Nanobody recognition of an actinomycete polyketide cyclase family protein

A surface of small residues, hydrophobic side chains and scattered charges poses a double problem: a partner must cover the nonpolar atoms without stripping water from charged groups and leaving them unpaired. The site considered here, formed mainly by helices and loops, belonged to an actinomycete protein of the polyketide cyclase / dehydrase and lipid transport family. The binder was a nanobody (VHH). All structures and effects on binding were computed, and none was measured.

Target sequence, possibly one domain of the protein: MPQVDVVDETFVVAPPGAVAAVFADPAAWRGFWPDLRPKVYADRGDEGMRWTVTGALTGTMEVWLEPVLDGTLLHYFLRADLPGSPSPRRLHREKTRRQLAAKALAFRLKTILEDGRAPGCAP

Starting nanobody: QVQLVESGGGLVQSGDSLRLSCTASGRTFAGLPLGWYRQAPGKRRELVADINALGETNYADSVKGRFTISRDNTKDTVYLQMNSLKPEDTAVYYCNARNGRTGEEYWGKGTQVTVSS

Predicted structure:
Amino acid sequence: MPQVDVVDETFVVAPPGAVAAVFADPAAWRGFWPDLRPKVYADRGDEGMRWTVTGALTGTMEVWLEPVLDGTLLHYFLRADLPGSPSPRRLHREKTRRQLAAKALAFRLKTILEDGRAPGCAP
Amino acid sequence: QVQLVESGGGLVQSGDSLRLSCTASGRTFAGLPLGWYRQAPGKRRELVADINALGETNYADSVKGRFTISRDNTKDTVYLQMNSLKPEDTAVYYCNARNGRTGEEYWGKGTQVTVSS
């Protein structure tokens, strides 16, 4: 079992192709996961992307893009381990941190794709 | 499949401002890395500014502090606000979008910007 097992599901009012395009750009990965080094092992186009990850964690990460009504249900998965022999308290903090980061990423996507504004831009 | 149309170019005087727009049709810009390039006569096409889906921007040194790139994904539009224009900014300006999956690039036909002294 992975030590860090994060699932997030968020609806984005944008077509799956627009969401997929964001995750297809490697420059965006540095913005989303600055301490991870994702490497694609399955590119599923408009259905999503699967990565192996190294760096602060080692394991796998995936997005699955489910077309729902006029948008996309974004499914995010992170299944990875911390290096060494981390304490239970460190594991809990890391899982919590990654869960919050996954939700924040999803809401950043909603803001970008639903509102059309660049992050950090005033109206 | 994707058609890019630039607008907003023209003839202006040194120190003036212009705002360029580029609109996609046929397919959405949403999620794609976007950019503005320019080509002066006798010179190679050069990057002016780019913006990714996250809103992260990069600028050529020659335009930093004077030009601002932005995007509106709901209108499939990318903008270039050009302030404090100089004669050396005279060029044809091209809009670019890139498919990050395939590396395929889409270019507009360009819009002429001419800055007189």

Residues were numbered sequentially along each chain, without an antibody numbering scheme, and all mutations were in the binder. At the start, CDR1 Pro33 rested on target Asp25. In CDR2, Ala53 met target Val22, and Leu54 lay beside target Phe32. Framework Asn73 hydrogen-bonded to the backbone of target Ile112, while its neighbour Thr74 touched target Asp115. CDR3 Arg101 formed a salt bridge with target Asp43.

Mutant 1 was A30Y+L54F. CDR1 Ala30 had grazed target Ala18, Ala21 and Leu113, while Leu54 had lain against target Ala28, Gly31, Phe32 and Arg108. Predicted affinity decreased, and the starting design was retained. The mutant could not be placed reliably on the target. The added rings may have been too bulky, but their effects could not be separated.

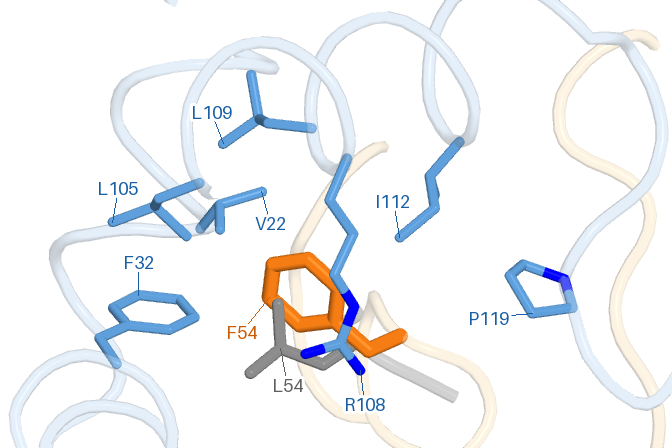
L54F, with the old side chain in gray, the new one in orange, and target residues including Phe32, Arg108 and Ile112 in blue. Each close-up shows one of several predicted models, with close polar atoms joined by dashes; the discussion ignores those that don't recur across predictions.

Mutant 2 carried G31A+E56Y. The binder's Gly31, in CDR1, had brushed target Ala18, Ala21, Val22 and Leu113, and CDR2 Glu56 had only skimmed target Ala27, Gly31 and Arg108. By the model, this mutant was more likely to bind, and it became the best design so far. The new alanine met target Ala18, and the tyrosine covered target Gly31, whose lack of a side chain can let a ring approach the backbone. The pose also shifted: binder Asn52 gained a hydrogen bond to target Asp25, and binder Arg101 gained one to the backbone of target Gly17 while losing its salt bridge. The starting contacts of binder Ala53 and Asn73 disappeared. Closer nonpolar packing probably helped, although neither mutation could be credited alone.

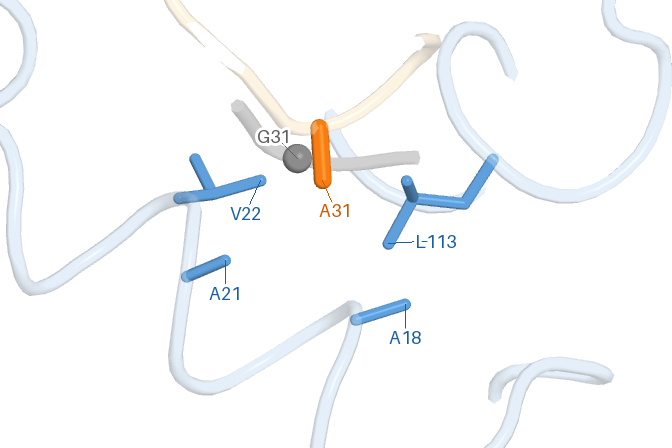
G31A beside target Ala18, Ala21, Val22 and Leu113.

Mutant 3 introduced L54F alone, where the leucine had touched target Ala28, Phe32, Arg108 and Ile112. Predicted affinity decreased sharply, so leucine stayed. No dependable complex emerged, suggesting that a rigid ring did not fit the space occupied by the smaller aliphatic side chain.

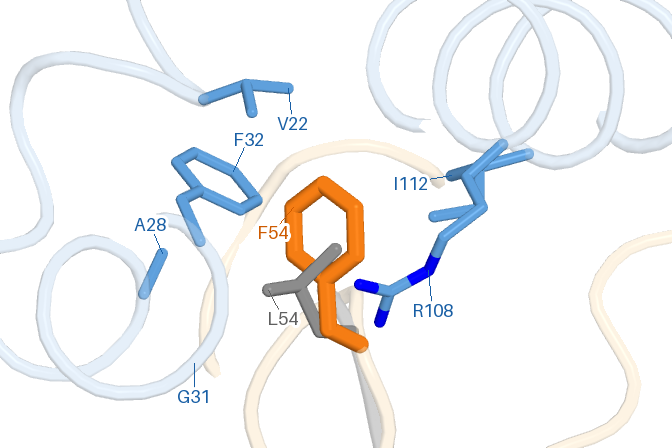
L54F among target Ala28, Phe32, Arg108 and Ile112.

Mutant 4, G100L, replaced a CDR3 glycine that had scarcely reached target Ala24. Predicted affinity increased, and the mutation was carried forward. Leu100 lay across target Ala24 and Asp25, while binder Pro33 lost its close contact with Asp25. The leucine probably buried surface that glycine had left uncovered.

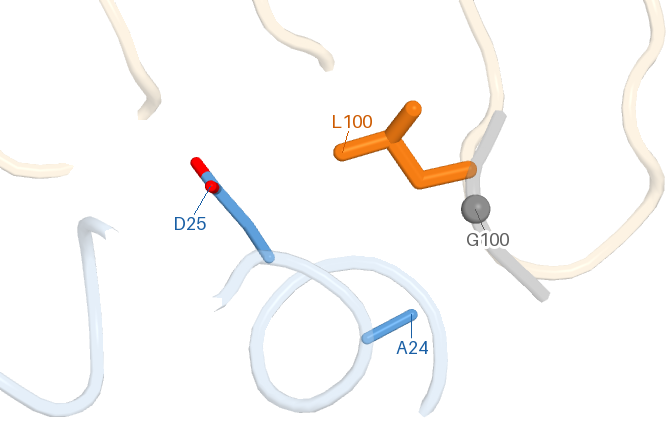
G100L with target Ala24 and Asp25.

Mutant 5, N99D, put a charge on a CDR3 residue that had only brushed target Ala21. The model made it less likely to bind, and asparagine was kept. Asp99 made the same marginal contact, but binder Arg101 no longer rested against target Asp46. An extra carboxylate may have been unwelcome in a loop facing several target aspartates.

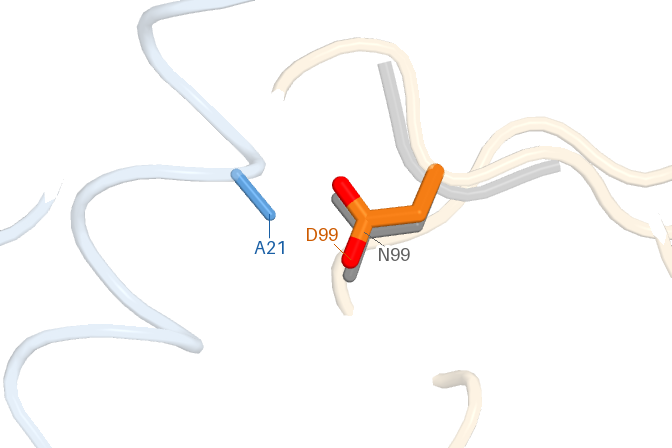
N99D near target Ala21.

Mutant 6, N52L, changed the CDR2 asparagine that had hydrogen-bonded to target Asp25. A large decrease in predicted affinity ruled it out. Its position on the target was uncertain. Leucine is similar in shape to asparagine but has no side-chain donor, so it probably deprived the target carboxylate of a partner.

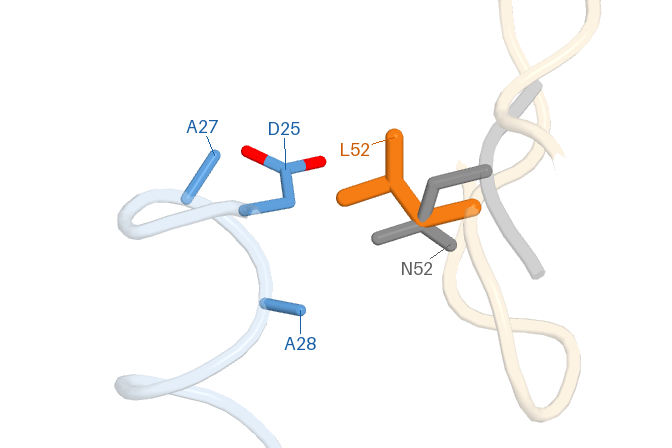
N52L with target Asp25, Ala27 and Ala28.

Mutant 7, L100V, shortened the CDR3 leucine that had covered target Ala24 and Asp25. It was far less likely to bind, by the model, and was set aside. No reliable pose was found. Valine has less reach and branches next to the backbone, and either feature could have spoiled the fit of the loop.

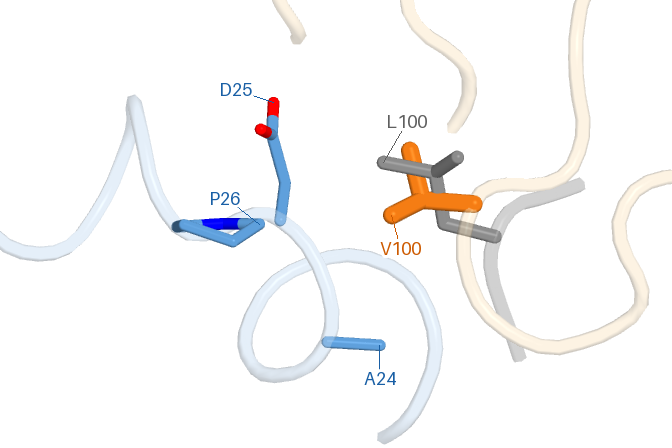
L100V beside target Ala24, Asp25 and Pro26.

Mutant 8, L54V, made the same exchange in CDR2, where leucine had contacted target Ala28, Gly31, Phe32, Arg108 and Ile112. Predicted affinity decreased, and Leu54 remained. Valine lost target Gly31 but kept the other contacts, and its backbone hydrogen-bonded to target Arg108. The shorter side chain apparently filled this patch less completely.

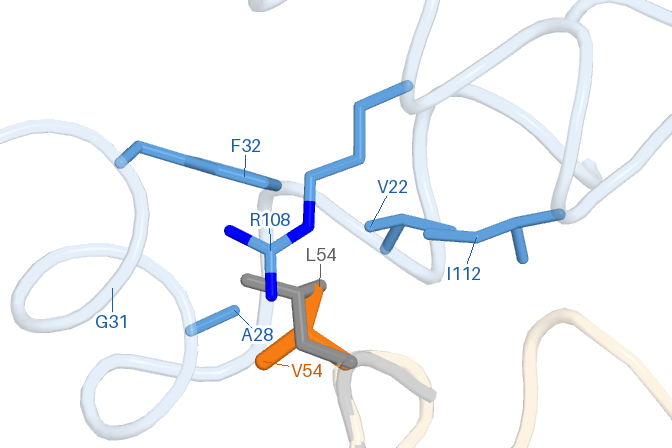
L54V among target Ala28, Gly31, Phe32, Arg108 and Ile112.

Mutant 9, A30I, enlarged a CDR1 alanine that had lightly touched target Ile112 and Leu113. Binding became much less likely in the model, so the mutation was dropped. Isoleucine did settle against target Leu113, but binder Leu54 lost contact with target Gly31. Extra bulk here may have disturbed the seating of the neighbouring loop.

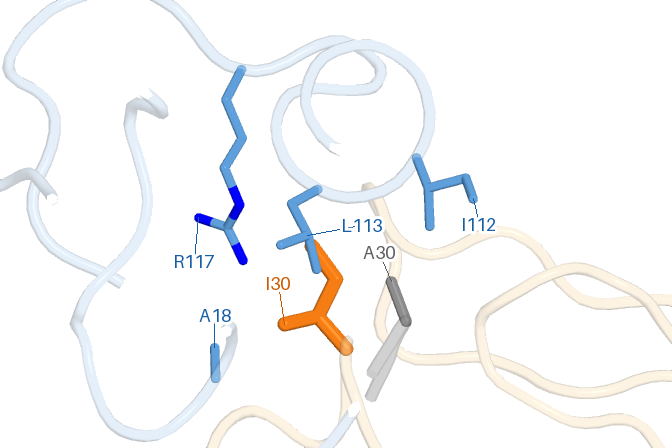
A30I with target Ala18, Ile112, Leu113 and Arg117.

Mutant 10 combined L32V+L54D. CDR1 Leu32 had grazed target Ala21, whereas Leu54 had occupied the patch around target Phe32, Arg108 and Ile112. Predicted affinity decreased steeply, and neither mutation was kept. The complex could not be modelled with confidence. Placing a carboxylate against nonpolar surface was a plausible cost, even with an arginine nearby, although L32V may also have contributed.

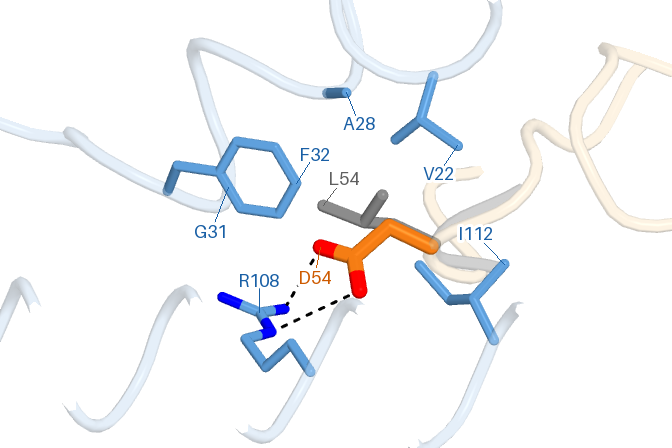
L54D among target Val22, Phe32, Arg108 and Ile112.

Mutant 11, N99Y, placed a ring where the CDR3 asparagine had just reached target Ala21. By the model it was far less likely to bind, and it was discarded. Tyrosine found no lasting partner, and binder Arg101 again lost its packing against target Asp46. Since aspartate had caused the same loss, Asn99 may have helped to shape the loop that presented Arg101.

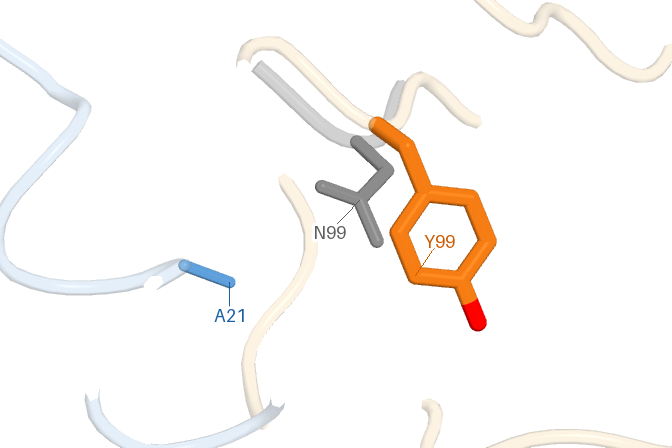
N99Y near target Ala21.

Mutant 12, R101F, replaced the CDR3 arginine, which by then lay against target Ala20 and Asp46 and formed a salt bridge with the latter. Predicted affinity decreased, and arginine was retained. The nanobody adopted a different pose, with Phe101 among target Val22, Phe32, Leu109, Ile112 and Leu113 and its backbone hydrogen-bonded to target Arg108. These hydrophobic contacts apparently did not repay the loss of the earlier arrangement.

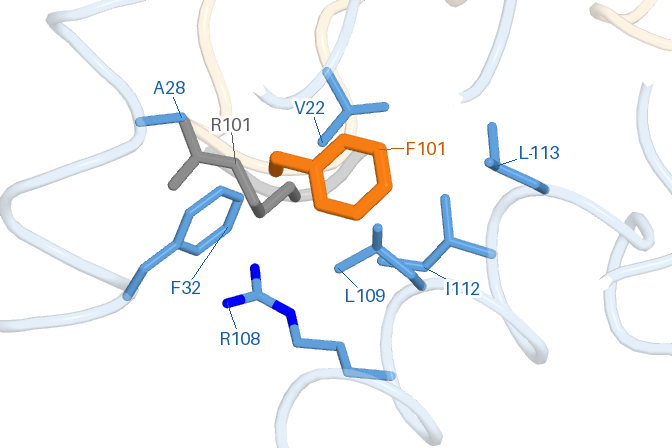
R101F, with the old binder laid onto the new pose, among target Val22, Phe32, Arg108, Leu109, Ile112 and Leu113.

Mutant 13, Y56F, removed the hydroxyl from the CDR2 ring that had covered target Gly31. Predicted affinity was essentially unchanged, and the best design so far kept its tyrosine. Phenylalanine made the same contact, implying that the hydroxyl added little.

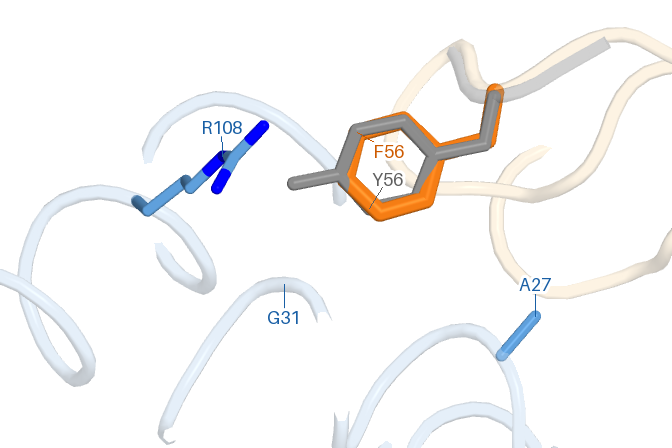
Y56F beside target Ala27, Gly31 and Arg108.

Mutant 14 was L100N+R101Y. The leucine had covered target Ala24 and Asp25, and the arginine had touched target Ala20 and paired with target Asp46. This mutant was less likely to bind, by the model, and was not adopted. Asn100 kept the leucine's partners, Tyr101 spread over target Gly17, Ala20, Ala21, Gly45 and Asp46, and the backbone of binder Leu54 gained a hydrogen bond to target Arg108. Loss of the salt bridge, greater polarity at position 100, or both may have outweighed these gains.

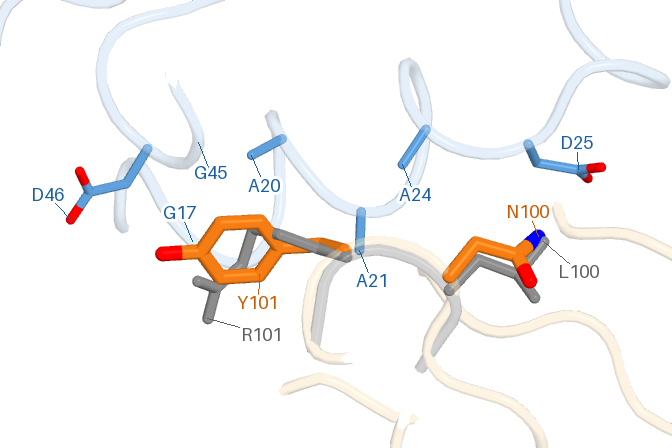
L100N+R101Y with target Gly17, Ala20, Ala21, Ala24, Asp25, Gly45 and Asp46.

Mutant 15, L100I, substituted an isomer for the leucine lying on target Ala24 and Asp25. Predicted affinity decreased greatly, leaving Leu100 in place. Isoleucine touched Asp25 but missed Ala24. Together with the valine result, this suggested that branching next to the backbone suited the position poorly, even when size and hydrophobicity were preserved.

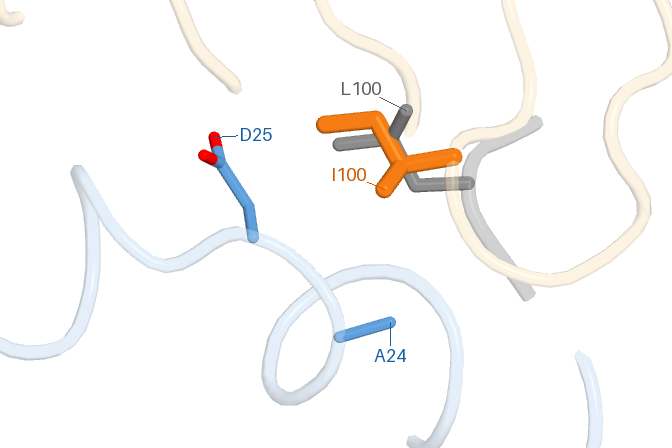
L100I beside target Ala24 and Asp25.

Mutant 16 repeated L54F, now with Leu100 present. Leu54 had contacted target Ala28, Gly31, Phe32, Arg108 and Ile112. Once more the mutant was far less likely to bind, by the model, and was rejected. It had no trustworthy pose, so the change in CDR3 had apparently made no room for a ring in CDR2.

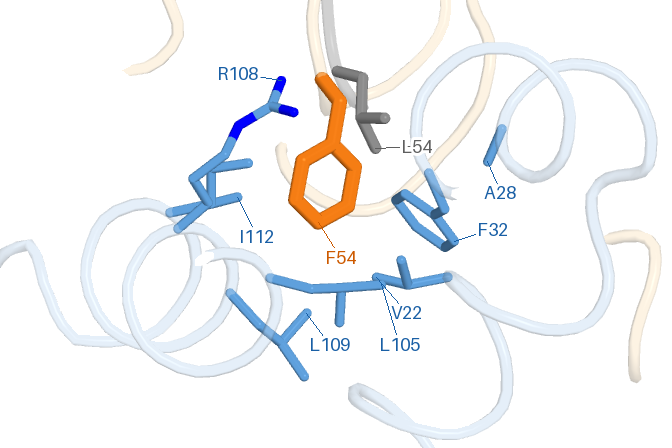
L54F among target Phe32, Leu105, Arg108, Leu109 and Ile112.

Mutant 17, P33V, exchanged a CDR1 proline that by then only grazed target Asp25. Predicted affinity increased, making this the best design so far. Valine's own contact was just as slight, but binder Ala30 now rested on target Leu113 and binder Tyr56 on target Ala27, while binder Leu54 lost target Gly31. The benefit was probably indirect, with removal of the proline ring allowing the loops to settle differently.

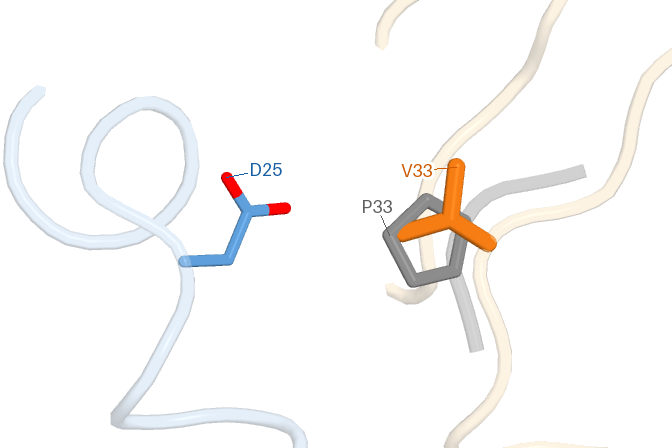
P33V near target Asp25.

Mutant 18, T28G, removed a CDR1 side chain that had leaned on target Ala18. By the model it was about as likely to bind as before, and threonine stayed. Glycine made no persistent contact, and binder Ala30 lost target Ile112. These contacts seemed to contribute little.

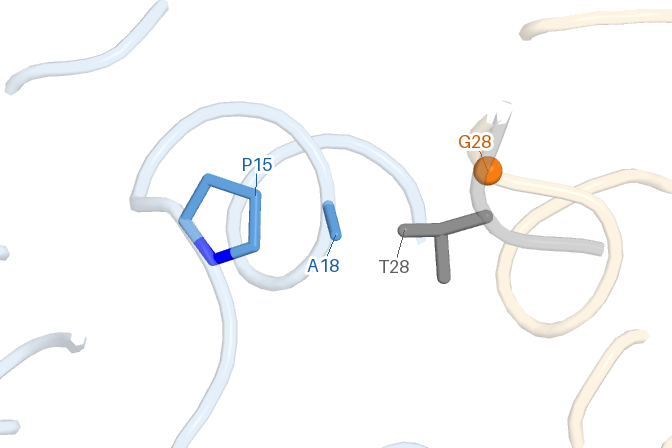
T28G with target Pro15 and Ala18.

Mutant 19, R101K, replaced an arginine that had stretched over target Gly17, Ala20, Ala21, Gly45 and Asp46, forming a salt bridge with the last. Predicted affinity decreased sharply, and the mutation was not kept. Lysine preserved the salt bridge and the helix contacts but no longer lay closely against target Gly45 and Asp46. Charge alone therefore seemed insufficient, and the broad, flat guanidinium group probably mattered as well.

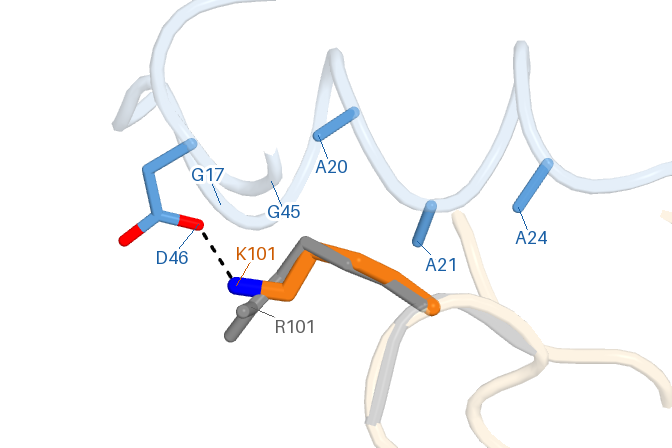
R101K among target Gly17, Ala20, Ala21, Gly45 and Asp46.

The best design overall was mutant 17, which carried G31A+P33V+E56Y+G100L. Its predicted affinity was far higher than that of the starting nanobody, and its interface was modelled with confidence.

Final nanobody: QVQLVESGGGLVQSGDSLRLSCTASGRTFAALVLGWYRQAPGKRRELVADINALGYTNYADSVKGRFTISRDNTKDTVYLQMNSLKPEDTAVYYCNARNLRTGEEYWGKGTQVTVSS

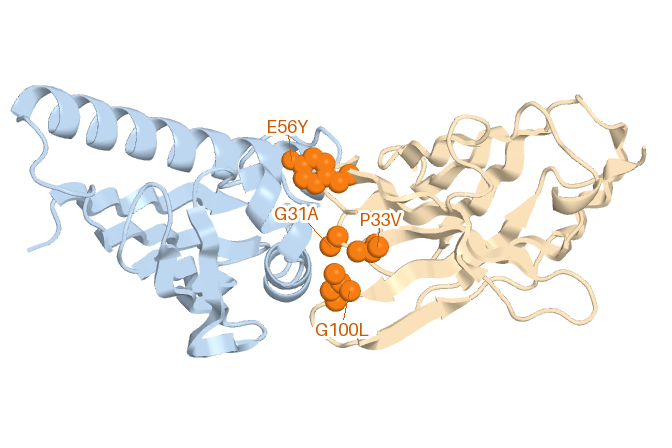
The whole final complex, with the target in pale blue, the binder in pale orange, and side chains that differ from the start as orange spheres.

The predictions favored a binder with closely fitted nonpolar side chains and polar partners for the target's aspartates. Binder position 54 called for leucine against target Ala28, Phe32, Arg108 and Ile112, and position 100 for leucine over target Ala24 and Asp25. Binder Asn52 supplied a hydrogen bond to target Asp25, and binder Arg101 combined a salt bridge to target Asp46 with broad packing. Around these, the favored binder had alanines at 30 and 31, valine at 33, asparagine at 99, and tyrosine or phenylalanine at 56, although Ala31 and the ring at 56 were only introduced together. The predictions argued against a ring or a shorter side chain at 54, and probably an acid there too. They also disfavored bulk at 30, leucine at 52, aspartate or tyrosine at 99, branching next to the backbone at 100, and lysine or an aromatic residue at 101.